# A minibinder against a lysine-rich face of translationally controlled tumor protein

Lysine is the signature residue of this site, recurring along a helical face of the translationally controlled tumor protein homolog from Eurotatoria. Its side chain offers a binder both a positive charge and a hydrocarbon stem.

Target: MKLFLDIFTGDELCSDSYPIKLVDDVYYEVEGKNISQSNDIDDSLIGGNKAPEGSEAASEEGGVSSSTVTGINVVMTHKLEETPFDKASFKDWLKTYSKKLKEHLQENAPDRVQPFTAGMTKLAKDILSKFDEYRFYLGESMNIDGMVVLQYYREDGLTPIFIYFKDGVREEKY

Starting minibinder: QSRRERRRERRRRVRRRIRRQRRLLANKNDKRAQKEFWELFESLTDEDLDALTPADKQELFLMWIEVDPDQ

Computed backbone of the complex, before any changes:
């Protein structure tokens, strides 16, 4: 399994456990899934021995039906935190992030500078033209100095697609 | 006539618009020029972008990130 870590913050943003497509040599599209998870870990862990304080009421209930959590698998697994943006604030973030990433590439992978900057043109245009269709996430640390991950729904309205900047992540074997 | 000729002609038209805006943006304090570039960038179609070279797209992006939002 490979993890995708934010090169600036070290946050775990994604893994290779999902369908992934590279687009325009500048970003990954990661296919997520809406899920329902039972939060029944308390039920199975409590079976033999109970903590005295604060858990008596919980130990009587089966965890499955009373603690179902719904969400998007990518968001829940990697603890992504949704954050609000408008067009102006997103543009400001992208300006700052792109300059920082470009400088990083100039020092560490200069052949990536043109692919990154050229590939961002269509992505930036698409985001602006359909801005209300996107949601925005930070990694677990909630550090705005790292990547903002974008999410939209496929044409079926059901399949969440996540956008990660290729040059903003590094792979780490797990 | 051909698909290649139509793409080349489209590239030429879009490049002409880009060159004009680059000259106007030489003055970073020209807010009218910044607004005009922002409108140009938003008006480009997928066909316009597909006709451009990577170097053209790189120039567009770098110009765009330097333009201040109206807010």
């Amino acid at each position: 399994m490979k993890l995708f870590l934010d090169i600036f913050t070290g946050d775990e943003l994604c893994s290779d456990s999902y369908p992934i497509k590279l687009v325009d040599d500048v970003y990954y599209e990661v296919e997520g899934k809406n899920i329902s998870q039972s939060n029944d870990i308390d039920d199975s862990l409590i079976g033999g021995n109970k903590a005295p304080e604060g858990s008596e009421a919980a130990s009587e209930e089966g965890g499955v039906s009373s603690s179902t959590v719904t969400g998007i698998n990518v968001v829940m697994t990697h603890k992504l935190e949704e954050t609000p943006f408008d067009k102006a604030s997103f543009k400001d973030w992208l300006k700052t992030y792109s300059k920082k990433l470009k400088e990083h590439l100039q020092e560490n992978a200069p052949d990536r500078v043109q692919p990154f900057t050229a590939g961002m043109t269509k992505l930036a245009k698409d985001i602006l033209s359909k801005f209300d269709e996107y949601r925005f996430y930070l990694g677990e640390s909630m550090n705005i100095d790292g990547m903002v991950v974008l999410q939209y729904y496929r044409e079926d309205g059901l399949t969440p697609i996540f956008i990660y900047f290729k040059d903003g992540v590094r792979e780490e074997k797990y | 006539q051909s698909r290649r000729e139509r793409r080349r002609e489209r590239r030429r038209r879009v490049r002409r618009r880009i060159r004009r805006q680059r000259r106007l943006l030489a003055n970073k304090n020209d807010k009218r020029a910044q607004k005009e570039f922002w409108e140009l960038f938003e008006s480009l179609t997928d066909e316009d972008l597909d006709a451009l070279t990577p170097a053209d797209k790189q120039e567009l992006f770098l110009m765009w990130i330097e333009v201040d939002p109206d807010q």

Every structure and binding outcome here is computed, not measured. Each design modifies the template, meaning the best binder so far. Substitutions are always in the 71-residue binder, and residues numbered 87 or higher are the target's.

## 1. Trp38Tyr + Glu42Leu + Leu62Phe

In the binder's second helix, Trp38 rests on Lys91 and Glu42 grazes Lys87, Lys125 and Leu128. Leu62, in the fourth, brushes Lys102 and Thr117. The predicted consequence of these substitutions is weakened binding.

Leu42 packs on Leu128 and Phe62 on Lys102 and Thr117, but Tyr38 hardly reaches Lys91, and the Asp46 salt bridge to Lys122 disappears. The added packing apparently cannot cover the losses.

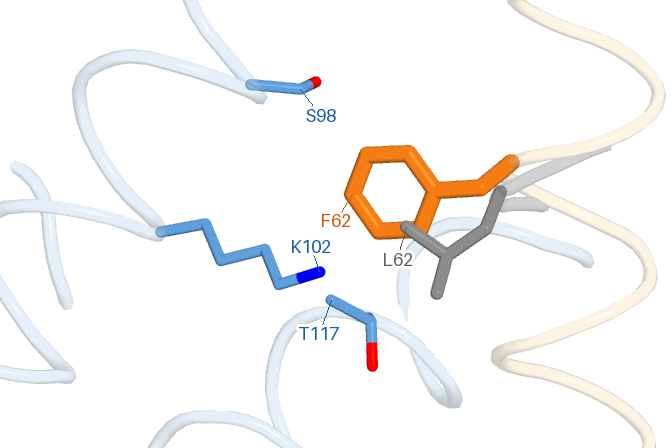
Leu62Phe beside target Ser98, Lys102 and Thr117, with the old side chain gray, the new one orange and target residues blue. The close-ups each come from a single predicted structure, whose polar contacts are dashed; the discussion ignores those that don't recur across predictions.

## 2. Glu42Tyr + Pro54Leu + Phe61Asn

Glu42 is peripheral, as is Pro54, which skims Gln114 and Ala118. Phe61, in helix 4, lies against Leu94, Ser98, Thr117, Met120, Thr121 and Ala124. Here predicted binding worsens sharply.

Tyr42 reaches Leu128 and Ser129, and Leu54 meets Gln114, but Asn61 makes only a hydrogen bond to Thr121. Uncovering that largely nonpolar patch is the likeliest cost.

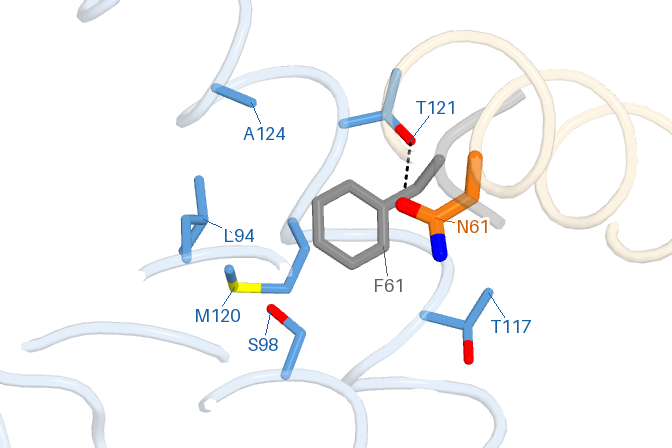
Phe61Asn with target Leu94, Ser98, Thr117, Met120, Thr121 and Ala124.

## 3. Leu44Phe + Leu60Phe

Loop residue Leu44 leans on Lys125 and shares a backbone hydrogen bond with it, while Leu60 packs on Thr121. The binder bearing both phenylalanines is predicted to engage far less tightly than the template.

Phe44 keeps only the hydrogen bond, and both Phe60 and neighboring Phe61 lose their packing on Thr121. The rings may be too bulky for these seats.

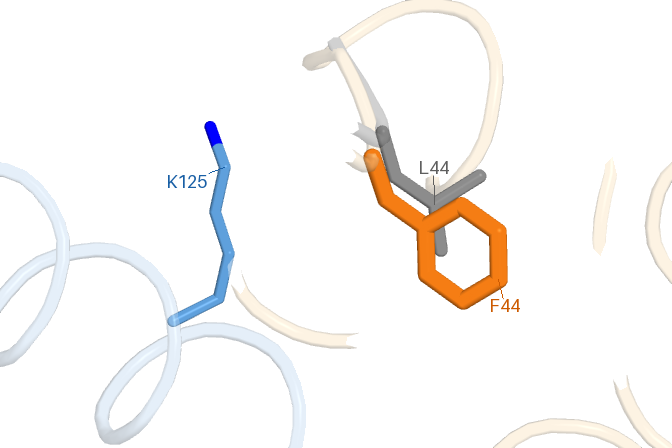
Leu44Phe next to target Lys125.

## 4. Pro54Leu + Gln58Glu + Trp64Ile

Along helix 4, Pro54 skims the surface, Gln58 hydrogen-bonds to Gln114 and Thr117, and Trp64 covers Lys91, Leu94, Ala124 and Leu128. In the model this variant performs on par with the template, which is retained.

Leu54 and Glu58 contact Gln114, and Ile64 packs on Leu94 and Thr121. A smaller hydrophobe seems tolerable at 64, perhaps helped by new salt bridges from Glu42 to Lys87 and Lys91.

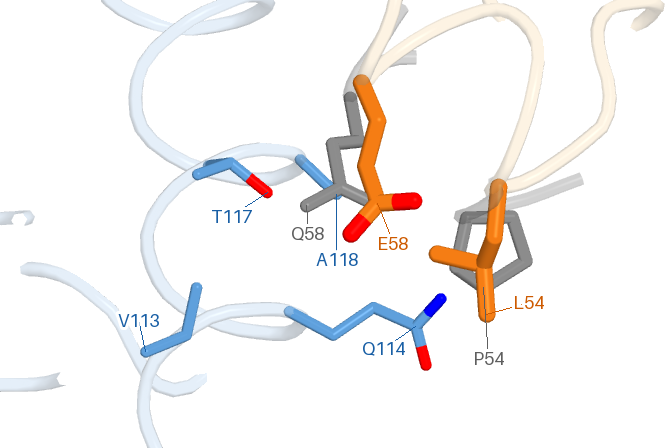
Gln58Glu and Pro54Leu with target Val113, Gln114, Thr117 and Ala118.

## 5. Trp38Phe + Phe41Gly + Leu49Arg

Trp38 touches Lys91, Phe41 spans Thr121, Ala124 and Lys125, and Leu49 in helix 3 lies on Lys122. With these substitutions applied, computed binding weakens drastically.

No reliable pose emerges, so there are no contacts to read. Plausibly, glycine leaves a cavity and loosens helix 2, while arginine brings positive charge up to a lysine.

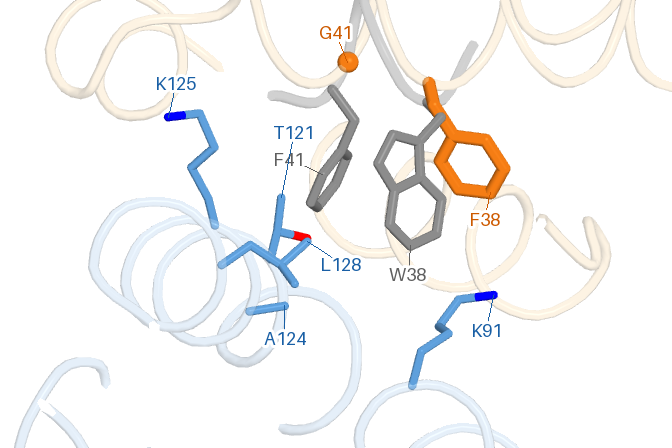
Phe41Gly and Trp38Phe laid onto the template's pose, near target Lys91, Thr121, Ala124, Lys125 and Leu128.

## 6. Leu49Glu + Leu62Glu + Ile65Tyr

Leu49 and Ile65 pack on Lys122 and Lys95 respectively, and Leu62 sits just off Lys102. The predicted consequence is greatly weakened binding.

The model cannot place this binder with confidence. Acids might seem natural partners for lysines, but position 49 has now fared badly with either charge, hinting that its nonpolar bulk matters. The other substitutions may share the blame.

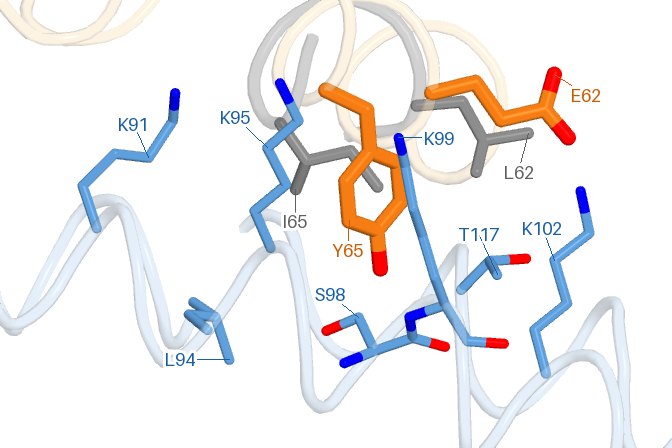
Ile65Tyr and Leu62Glu laid onto the template's pose, near target Lys95, Ser98, Lys99 and Lys102.

## 7. Asp46Asn + Leu60Gly + Val67Ile

Asp46 pairs with Lys122 but lies close to like-charged Asp126. Leu60 contacts Thr121, and loop residue Val67 has a backbone hydrogen bond with Lys91. Predicted binding worsens severely.

The docking is too uncertain to interpret. Asparagine cannot form the salt bridge, though I suspect glycine more, since it removes packing and destabilizes helices.

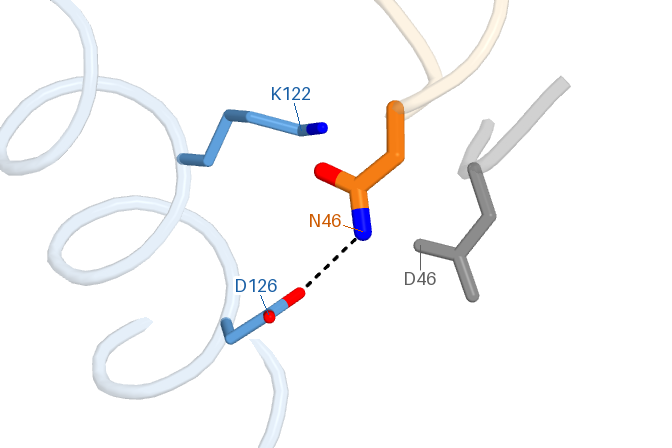
Asp46Asn with target Lys122 and Asp126.

## 8. Leu60Lys + Phe61Met + Val67Leu

Leu60 and Phe61 meet the target around Thr121, with Val67 farther along at Lys91. This binder is expected to engage much less tightly than the template.

No dependable pose results. Methionine may be a poor stand-in for a flat ring, and lysine adds charge near an already positive face. Position 60 has now done badly with larger, smaller and charged replacements, though never changed alone.

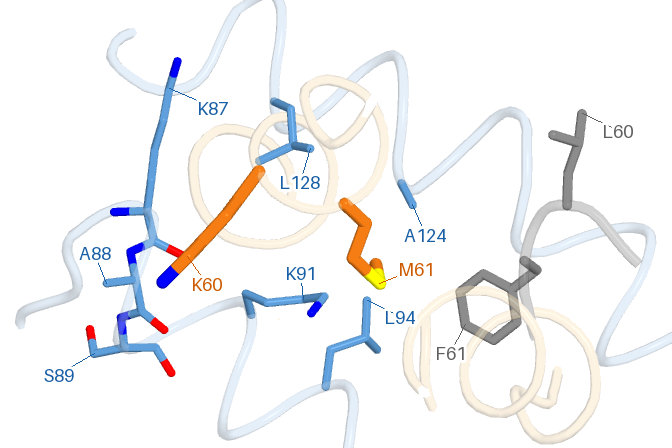
Phe61Met and Leu60Lys laid onto the template's pose, near target Lys87, Ala88, Lys91, Leu94, Ala124 and Leu128.

## 9. Asp46Met + Lys57His

Asp46 bridges to Lys122, while Lys57 in helix 4 rests on Ala118 and Thr121. The variant's predicted performance is level with the template's, so neither substitution is adopted.

Met46 packs on Asp126, and His57 keeps the old contacts while adding Lys122. Binder Asp50 takes over the salt bridge to Lys122, which may explain why Asp46 is dispensable here.

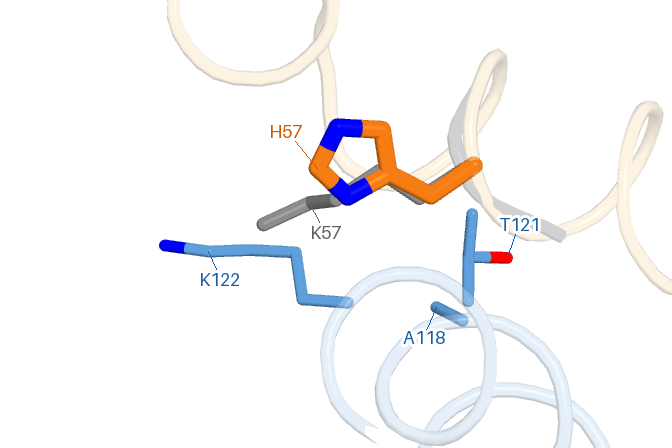
Lys57His with target Ala118, Thr121 and Lys122.

## 10. Leu49Gln + Phe61Asp

Leu49 lies against Lys122, and Phe61 covers the patch around Leu94 and Met120. When both are replaced, the modelled interaction weakens dramatically.

No convincing complex forms. Burying a carboxylate against nonpolar surface should be costly, and even uncharged glutamine may not replace leucine's packing.

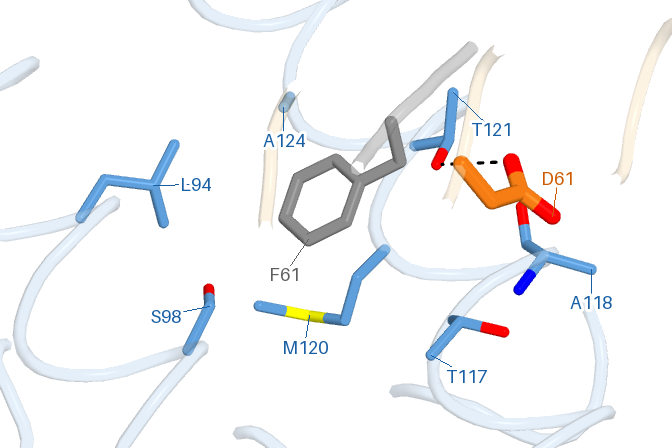
Phe61Asp with target Leu94, Ser98, Thr117, Met120, Thr121 and Ala124.

## 11. Phe41Met + Gln58Arg + Trp64Glu

Phe41 and Trp64 both touch Ala124, and Gln58 hydrogen-bonds to Gln114 and Thr117. The computed consequence is much weaker binding.

The pose is unresolved. Since isoleucine was tolerated at 64, charge beside Leu94 is a reasonable suspect, as is losing the ring at 41.

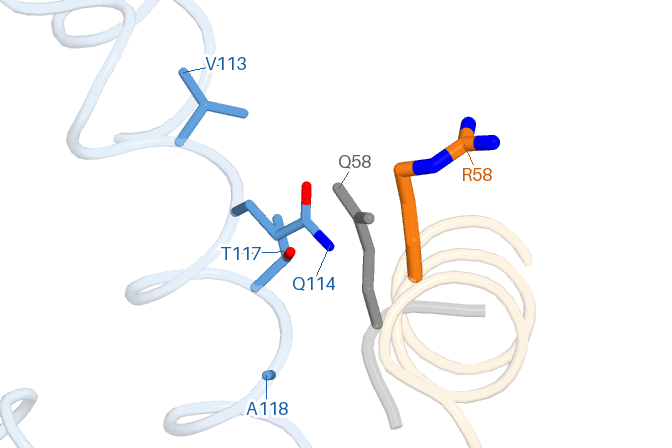
Gln58Arg with target Val113, Gln114, Thr117 and Ala118.

## 12. Pro54Ala + Lys57His

Pro54 only grazes Gln114 and Ala118, while Lys57 contacts Ala118 and Thr121. Predicted binding improves, and this design becomes the template.

Ala54 packs on Gln114 and His57 on Ala118. Glu42 gains a salt bridge to Lys87, and Asp46 switches from Lys122 to Lys125. Alanine may suit the helix and histidine may ease repulsion, but His57 brought no net gain in design 9, so neither earns sole credit.

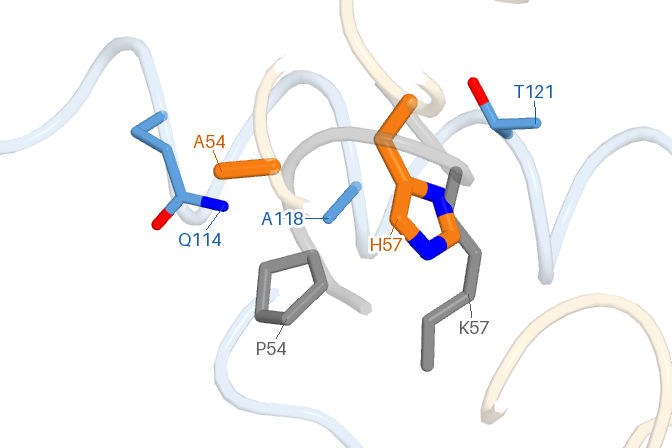
Lys57His and Pro54Ala with target Gln114, Ala118 and Thr121.

## 13. Ala54Gly + Leu62Phe + Trp64Arg

In the new template, Ala54 touches Gln114 and Leu62 brushes Lys102. Trp64 now lies against Leu94, Lys95, Ser98, Met120, Thr121 and Ala124, hydrogen-bonding to Thr121. This binder is predicted to engage far less tightly.

It finds no trustworthy pose. Arginine, like glutamate earlier, probably mismatches the nonpolar seat at 64, and glycine may fray the helix.

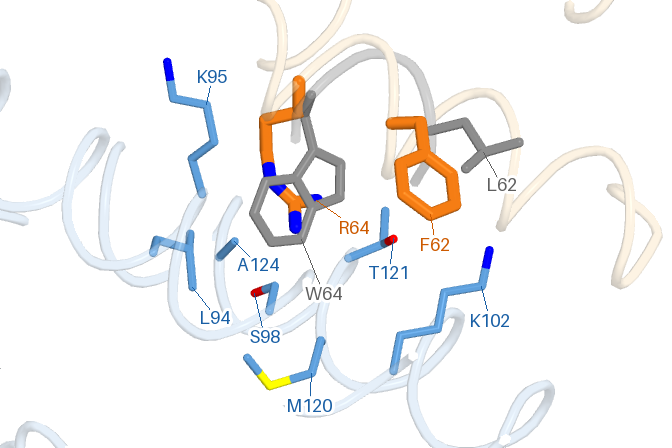
Trp64Arg and Leu62Phe with target Leu94, Lys95, Ser98, Lys102, Met120, Thr121 and Ala124.

## 14. Trp38Tyr + Asp50Gln + Ile65Glu

Trp38 packs on Lys91 and Leu128, Asp50 skirts Lys122, and Ile65 now rests on Lys99. The variant performs far worse than the template in the prediction.

Tyr38 keeps both partners, Gln50 makes no lasting contact, and Glu65 forms a salt bridge to Lys102. However, Trp64 loses Met120 and Thr121, suggesting that the new ion pair cannot compensate for a disturbed center.

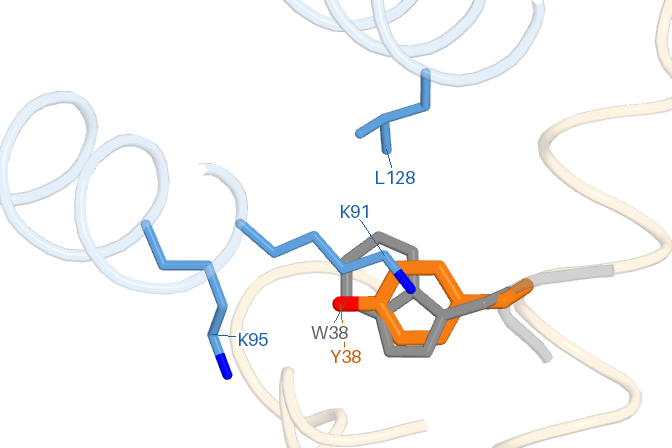
Trp38Tyr with target Lys91, Lys95 and Leu128.

## 15. Gln34Arg + Leu62Asp + Ile65Thr

Gln34 in helix 2 has no steady partner, Leu62 brushes Lys102, and Ile65 packs on Lys99. With these substitutions, predicted binding strengthens, and all three are kept.

Arg34 also stays clear of the target. Asp62 forms a salt bridge to Lys102, Thr65 packs on Lys95 and Lys99, and Phe61 gains Met120. Charge pairing with the center intact probably helps, although Glu62 did not rescue design 6 and no substitution is isolated.

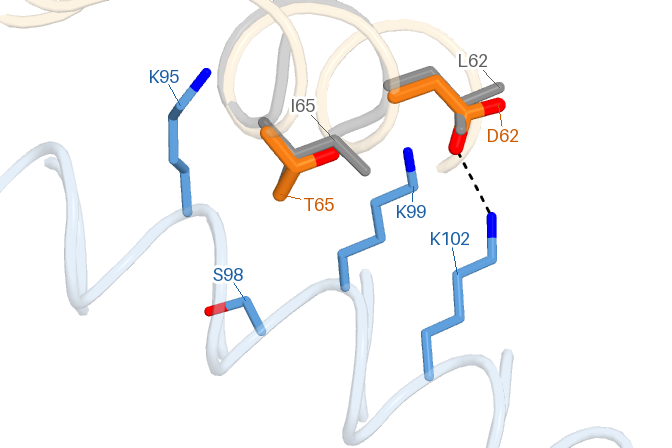
Ile65Thr and Leu62Asp with target Lys95, Ser98, Lys99 and Lys102.

## What this target wants

The best design carries Gln34Arg + Pro54Ala + Lys57His + Leu62Asp + Ile65Thr. It has a confidently modelled interface and far better predicted binding than the start.

Final sequence: QSRRERRRERRRRVRRRIRRQRRLLANKNDKRARKEFWELFESLTDEDLDALTAADHQELFDMWTEVDPDQ

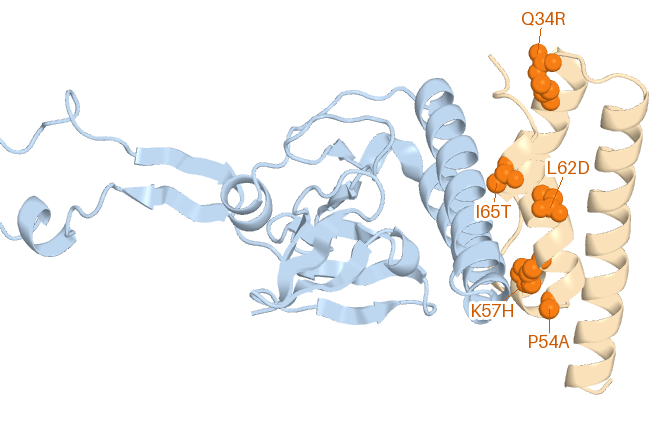
The final complex, with the target pale blue, the binder pale orange and side chains that differ from the start as orange spheres.

The predictions favor a hydrophobic center: binder Phe41, Phe61 and Trp64 over the target surface around Leu94, Met120, Thr121 and Ala124. Flanking it, they favor leucines at 49 and 60 and tryptophan at 38. Position 64 can apparently take a smaller hydrophobe.

At the rim they favor acids facing lysines: Glu42 with Lys87 and Lys91, Asp46 with Lys125, Asp62 with Lys102, Glu66 with Lys99, Asp68 with Lys95 and Asp70 with Lys91. Alanine at 54, histidine at 57 and threonine at 65 fit the edges.

Because substitutions came in groups, individual roles remain inferences. Still, the predictions argue against charged or polar replacements in the center, glycine in the contacting helices, extra bulk at 60, and salt bridges gained at the expense of central packing.